The surface this binder covers on its target, a glutathione transferase from Dikarya, is a mostly helical face with a loop along one edge. Aromatic and aliphatic side chains form its middle, and charged groups lie around them. The binder is a 65-residue minibinder.

Target sequence: MVLKLYGFSPSTNTQRVVLVLNELKVPFEYVTVDLSKGEHKGEDYMKIQPFGCVPCIDDDGFVLYESRAICHYIIAKYATQGTELVPTELKANALYAQGLSLEVGSFEAAAAPFVYEKLFKPYQGLSPDEHSVKLYESNLMNCLDGYERILSKQKYIGGNVSNLVKRTDMG

Starting binder sequence: SIEELIKKLEKLAKKLMKNAGYTKKQIDKVIKDPSKLNISDFAEVESSEIIKFVLLALQLKEAMQ

Backbone model:
Amino acid sequence: MVLKLYGFSPSTNTQRVVLVLNELKVPFEYVTVDLSKGEHKGEDYMKIQPFGCVPCIDDDGFVLYESRAICHYIIAKYATQGTELVPTELKANALYAQGLSLEVGSFEAAAAPFVYEKLFKPYQGLSPDEHSVKLYESNLMNCLDGYERILSKQKYIGGNVSNLVKRTDMG
Amino acid sequence: SIEELIKKLEKLAKKLMKNAGYTKKQIDKVIKDPSKLNISDFAEVESSEIIKFVLLALQLKEAMQ
């Protein structure tokens, strides 16, 4: 049976899954969940994805959501020896995982609250909470300094992902 | 300040694009028009995610005017 991907093409999380499926040449049926029509919050969809979010897959009855978890599943299911979107060597794999964890737990966690208070709220005609802004500015500055230190010593956030692909003996 | 942080965010996004092989001209085009970003150019998914977030922040800052 062909894997079903429930998604919305403007969604970067959906695009993340599509990229992996295409790289591994996995056939799939794309099922549009139109966020502009509120389909993601409909009762039928929320039976599949309880938070009303995209993407979500249905792999012959196995339902999985969270785009990064979906990518991990697809890579594990369809990876063959010598095909590496995610490095298989222990330390290289750990560094790849570290880079992904940093993006969610450090970058997004620091940047989103700052952007919400300083950019979204004024755009919506609301005033920032100045106490919170002081904290968010400090957190974001520390986060960005960390990324500068990483990139001063290596080309990629996740270490040498491209080098690991080059080290793969694919021919 | 907000200006300092936005500048550092922009610097990070530009560094990630340069490291992915973008020329200065290509980077300038993406900054002006985020639809010019091709996410398949980035082996690291987190790089494209950071860049998209920064581009959103830049657009919001401009819209505040």

At the outset, the binder's first helix lays Leu5, Leu9, Leu12 and Leu16 along the target's Phe114, Leu140, Met141, Leu144, Tyr147 and Leu151. Its third helix covers target residues Glu103, Phe107 and Leu119. Every structure and effect described here comes from computational prediction, and none is measured. Each mutant is compared with the parent, the best design up to that point.

With p.Glu4Lys/p.Glu49Gln, binding is expected to stay level with the parent. Binder residue 4 rests on the target's Met141 with either charge. Gln49 still lies against the target's Arg16 but gives up the salt bridge and the contact with Glu103, which suggests that this ion pair contributes little.

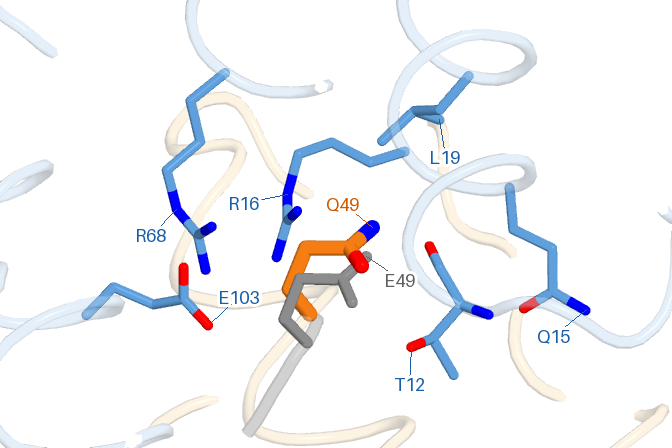
The p.Glu49Gln site near the target's Arg16 and Glu103, with the old side chain gray, the new one orange and target residues blue. Only one of the repeated predictions is pictured each time, with dashes for its possible hydrogen bonds; some don't hold up in repeat predictions, and the text doesn't count them.

Once p.Ala43Lys is introduced, the binder is predicted to bind about as before. The loop alanine has no steady partner, whereas lysine reaches the target's Leu164 and Val165. An added contact need not help, perhaps because restraining a flexible side chain has its own cost.

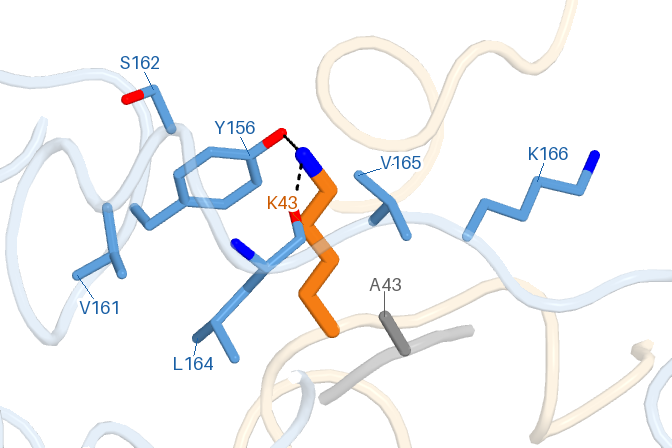
The p.Ala43Lys site with the target's Leu164 and Val165.

As a result of p.Leu9Tyr, much predicted affinity is lost. Tyrosine keeps leucine's target partners, Phe107 and Leu144, and adds Leu140, but the binder's Leu16 parts from the target's Ile157. The larger, hydroxyl-bearing ring may fit poorly in this greasy spot and disturb the helix farther along.

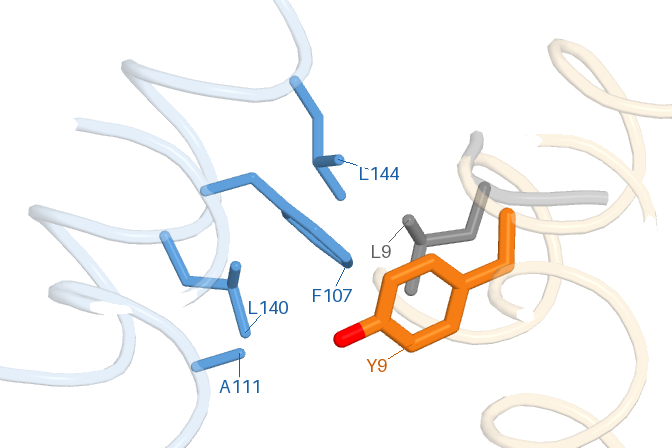
The p.Leu9Tyr site with the target's Phe107, Leu140 and Leu144, the old binder laid onto the new pose.

Should the binder carry p.Leu5Asn/p.Leu60Thr, its predicted affinity falls sharply. Asn5 trades packing on the target's Phe114, Leu140 and Met141 for a hydrogen bond to Glu137. Thr60 leaves the target's Leu119 and Phe120 and only grazes Phe114. Both mutations remove hydrophobic cover, so either could be responsible.

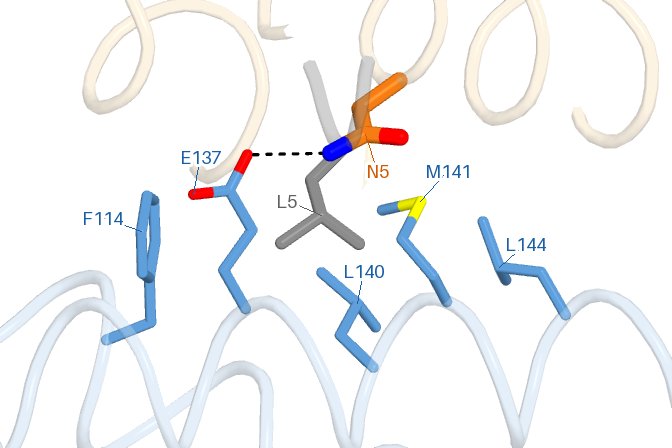
The p.Leu5Asn site with the target's Phe114, Glu137, Leu140 and Met141.

For p.Leu5Arg/p.Phe53Leu, binding is expected to drop far below the parent's. Arg5 forms a salt bridge with the target's Glu137 but loses Leu140, while Leu53 keeps the target's Phe107 and Ala111 and exchanges Val115 for Ala112. The binder shifts, breaking the salt bridge from its Lys8 to the target's Glu148. The new ion pair apparently cannot offset the combined disruption.

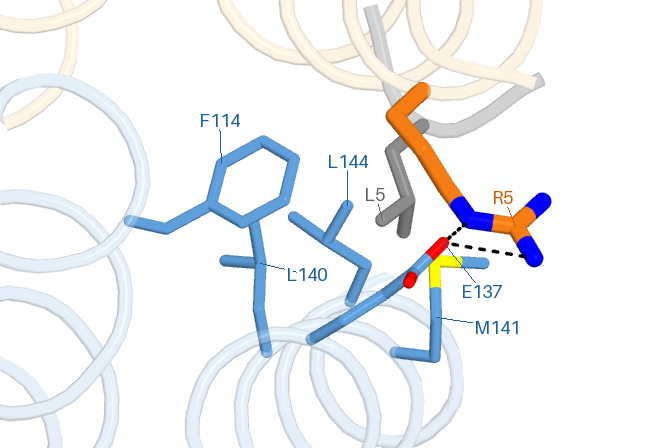
The p.Leu5Arg site with the target's Phe114, Glu137 and Met141.

With p.Asn19Gln in place, the modelled binder holds the target much more loosely. Asparagine hydrogen bonds to the backbone of the target's Lys155, whereas glutamine merely brushes Lys155 and Tyr156, and the pose moves. A backbone partner offers little flexibility, so one extra methylene probably spoils the geometry.

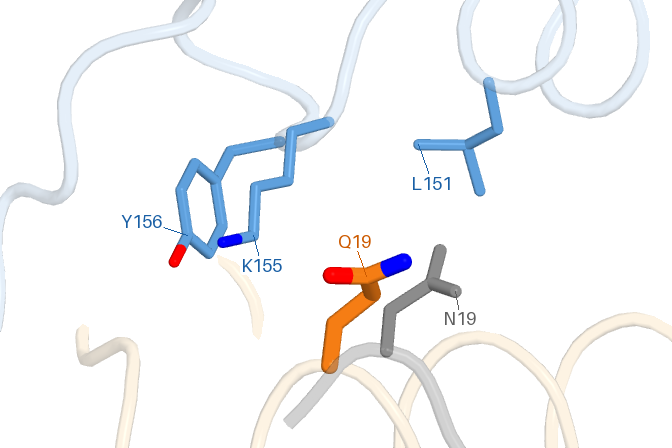
The p.Asn19Gln site with the target's Lys155 and Tyr156.

The mutant p.Leu5Trp/p.Glu44Arg loses predicted affinity. Trp5 retains all of leucine's partners and adds the target's Leu144 and Glu137, yet the binder shifts and its Glu4 and Lys8 come off the target's Met141. Arg44 abandons glutamate's hydrogen bonds to the target backbone at Ile157 and Gly158 for one at Val161. Bulk at one site or reversed charge at the other could explain the loss.

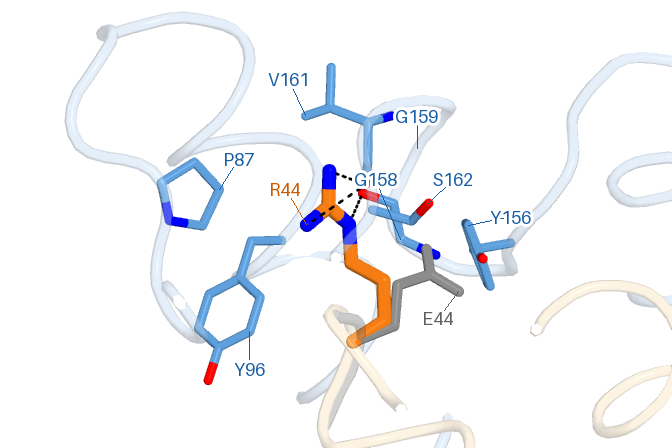
The p.Glu44Arg site with the target's Tyr156, Gly158 and Val161, the old binder laid onto the new pose.

If the binder carries p.Lys52Phe, its computed affinity holds steady. Lysine has no lasting target contact here, while the ring settles on the target's Thr12 and Gln15. These polar partners probably offer an aromatic group little reward, and small contact gains along the helix bring no clear benefit.

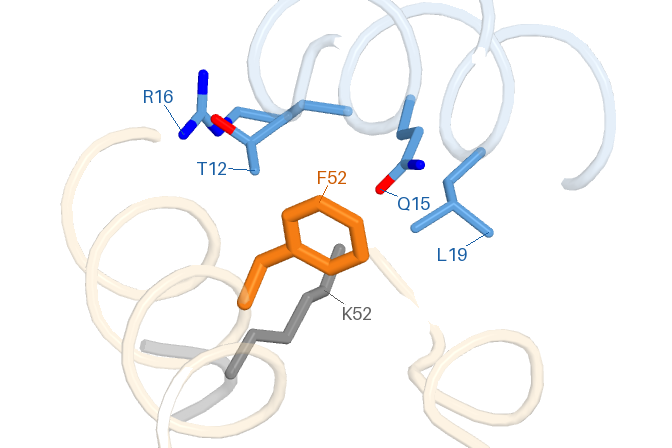
The p.Lys52Phe site with the target's Thr12 and Gln15.

With p.Leu5Phe, binding is expected to decrease greatly. The ring keeps the target's Phe114 and Leu140 but swaps Met141 for Leu144, and the binder moves, separating its Glu46 from the target's Ile157. This mutation isolates position 5 and suggests that hydrophobicity alone is insufficient. Leucine's size and branched shape seem to matter, consistent with the asparagine, arginine and tryptophan mutants.

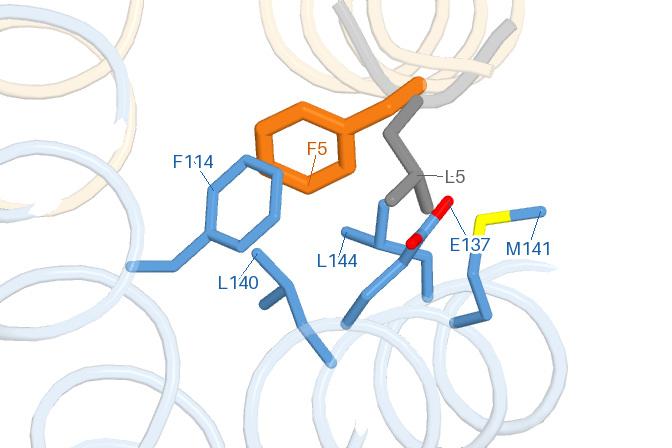
The p.Leu5Phe site with the target's Phe114, Leu140, Met141 and Leu144.

Given p.Ser40Gly/p.Leu60Val, the binder is predicted to bind more loosely. Neither residue at position 40 has a steady target contact, and Val60 no longer reaches the target's Leu119 and Phe120. The pose also shifts. Lost reach would fit the threonine mutant too, although glycine may contribute by loosening the loop.

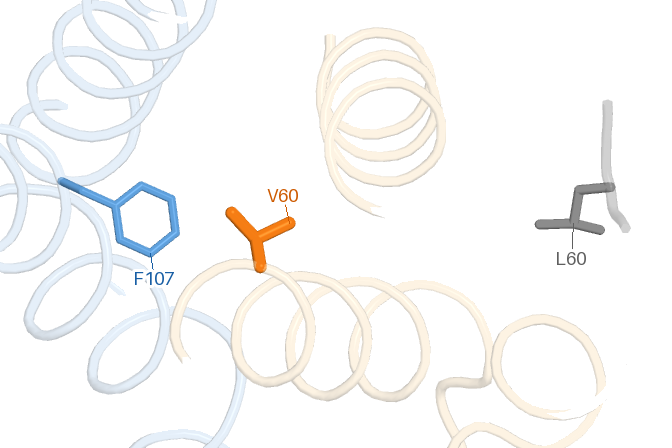
The p.Leu60Val site with the target's Phe107, the old binder laid onto the new pose.

As a result of p.Glu49Met/p.Leu55Asp, predicted affinity is gained, and this mutant becomes the parent. Met49 leaves the target's Arg16 and lies against Glu103, Phe107, Tyr147 and Ile157. Asp55 lightly touches the target's Thr12, where leucine had no steady partner. A flexible nonpolar side chain plausibly suits the aromatic patch better than glutamate or glutamine, but the two mutations are not tested apart. The binder also settles into a new pose, with its Glu44 hydrogen bonding to the target's Tyr96 and its Lys52 now engaging the target.

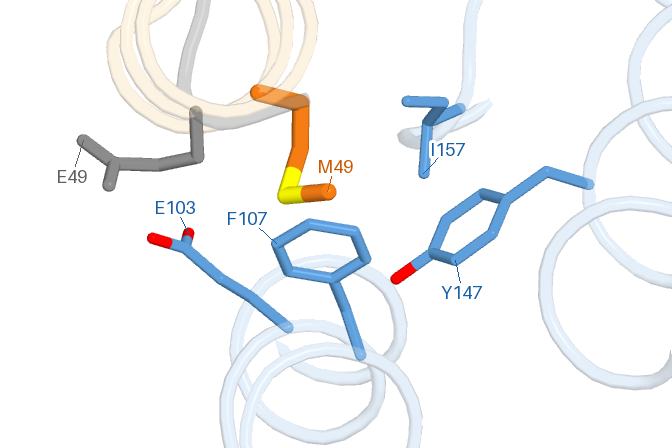
The p.Glu49Met site with the target's Glu103, Phe107, Tyr147 and Ile157, the old binder laid onto the new pose.

Should this parent acquire p.Ser48Asn/p.Lys52Gln, its predicted affinity stays about the same. Asn48 keeps serine's hydrogen bond to the target's Glu103 but not the one to Arg16. Gln52 replaces salt bridges to the target's Glu103 and Glu108 with a hydrogen bond to Glu103. It also removes a positive charge near the target's Arg16 and Arg68, so lost attraction and relieved repulsion may cancel.

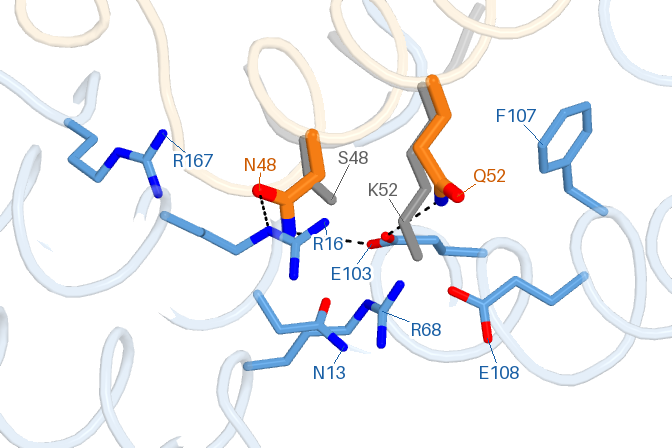
The p.Ser48Asn/p.Lys52Gln sites with the target's Arg16, Arg68, Glu103 and Glu108.

With p.Glu46Asp, binding is expected to increase, and the mutation is carried forward. In the present pose, both acids contact the target's Tyr156 and Ile157 and hydrogen bond to the backbone of Ile157 and Gly158, so direct contacts do not explain the gain. The shorter side chain may draw neighboring residues closer, since the binder's Phe42 now meets the target's Tyr156 and its Glu44 meets Cys71 and Ile75.

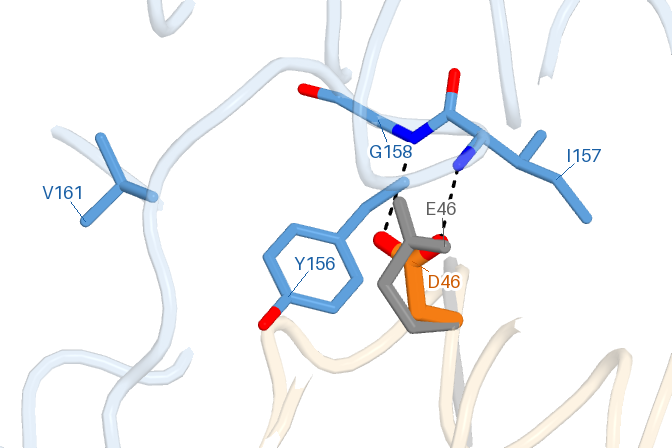
The p.Glu46Asp site with the target's Tyr156, Ile157 and Gly158.

Once p.Lys8Glu/p.Asp55Tyr is introduced, predicted binding is far weaker, and the model cannot place the binder reliably. In the parent, Lys8 lies on the target's Met141 and Leu144 and pairs with Asp145 and Glu148. Glutamate would probably repel those acids. Tyrosine might also crowd the target's Thr12, which Asp55 touches, but neither explanation can be checked without a trustworthy pose.

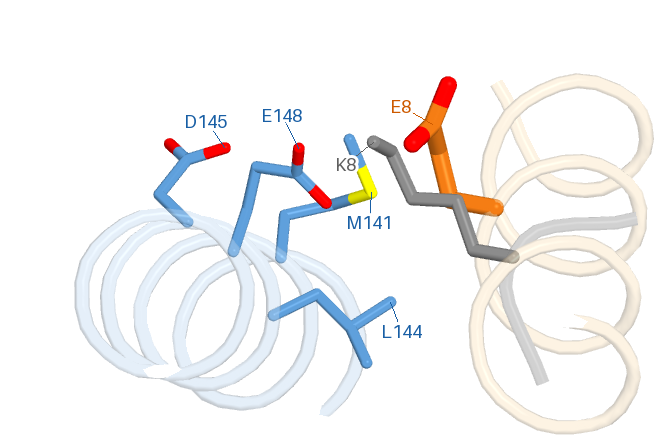
The p.Lys8Glu site with the target's Asp145 and Glu148.

Through p.Lys52Leu/p.Leu56Ile, predicted affinity is lost. Leu52 packs against the target's Glu103 and Phe107 but forfeits both salt bridges and a hydrogen bond to Asn13. Ile56 sits more firmly on the target's Phe107 and Val115 than leucine does. Since the glutamine mutant tolerates losing the charge, the trouble may be the absence of any polar group at 52 in this pose, or the altered branching at 56.

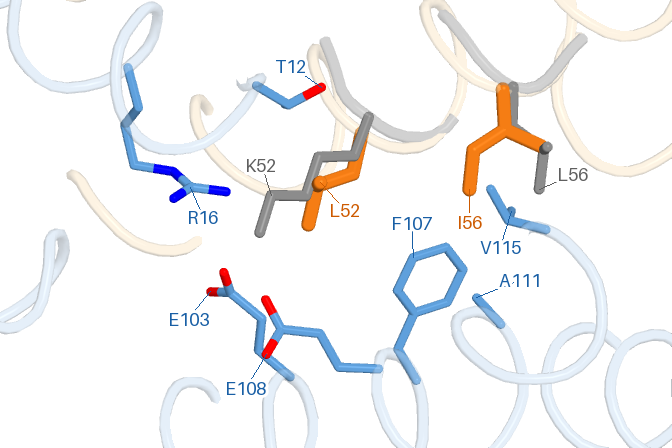
The p.Lys52Leu/p.Leu56Ile sites with the target's Glu103, Phe107, Glu108 and Val115.

If the binder carries p.Ala20Met/p.Glu44Asn, its computed affinity falls. Met20 still touches the target's Tyr156 but loses alanine's backbone hydrogen bond to it. Glu44 pairs with the target's Arg16, hydrogen bonds to Tyr96 and the Leu85 backbone, and packs on Cys71 and Ile75. The shorter, neutral Asn44 only skims the target's Tyr96, Leu164 and Arg167. That lost network is a likely cause, though it is not isolated.

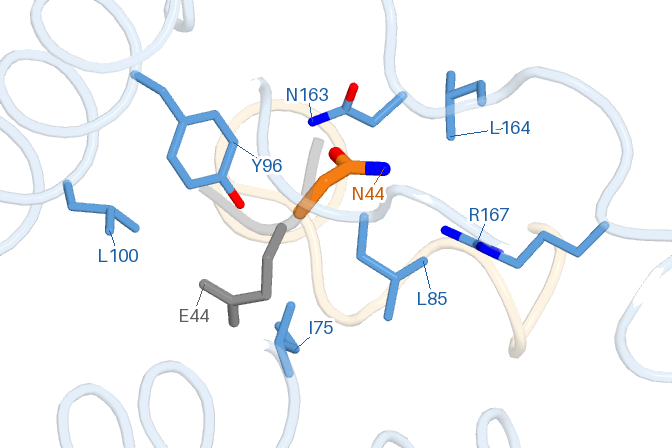
The p.Glu44Asn site with the target's Ile75, Leu85, Tyr96, Leu164 and Arg167.

The best design overall is p.Glu46Asp/p.Glu49Met/p.Leu55Asp. It has a confidently modelled interface and is predicted to bind far better than the starting binder.

Final binder sequence: SIEELIKKLEKLAKKLMKNAGYTKKQIDKVIKDPSKLNISDFAEVDSSMIIKFVDLALQLKEAMQ

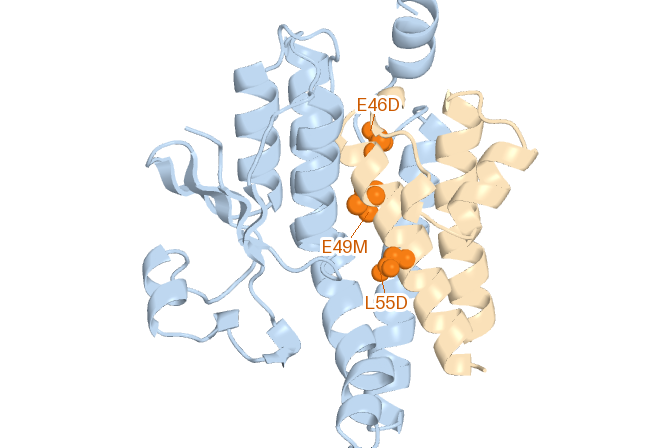
The final complex, with the target pale blue, the binder pale orange and side chains that differ from the start as orange spheres.

For this target, the predictions favor well-fitted hydrophobic side chains supported by precisely placed polar ones. On the binder's first helix, that means leucine at 5 and 9 against the target's Phe114, Leu140, Met141 and Leu144, asparagine at 19 for the Lys155 backbone, and probably lysine at 8 facing Asp145 and Glu148. On the third helix, the clearest preference is aspartate at 46, beside the target's Ile157 and Gly158 backbone. Paired mutations also support methionine at 49 on the target's Phe107 and Tyr147, together with aspartate at 55, glutamate at 44, a polar residue at 52 and leucine at 60.

The predictions discourage aromatic rings at binder positions 5 and 9 and a longer amide at 19. With less certainty, they also discourage polar residues at 5, an acid at 8 and shorter side chains at 60. Extra contacts at the rim bring no clear predicted benefit when the central fit stays the same.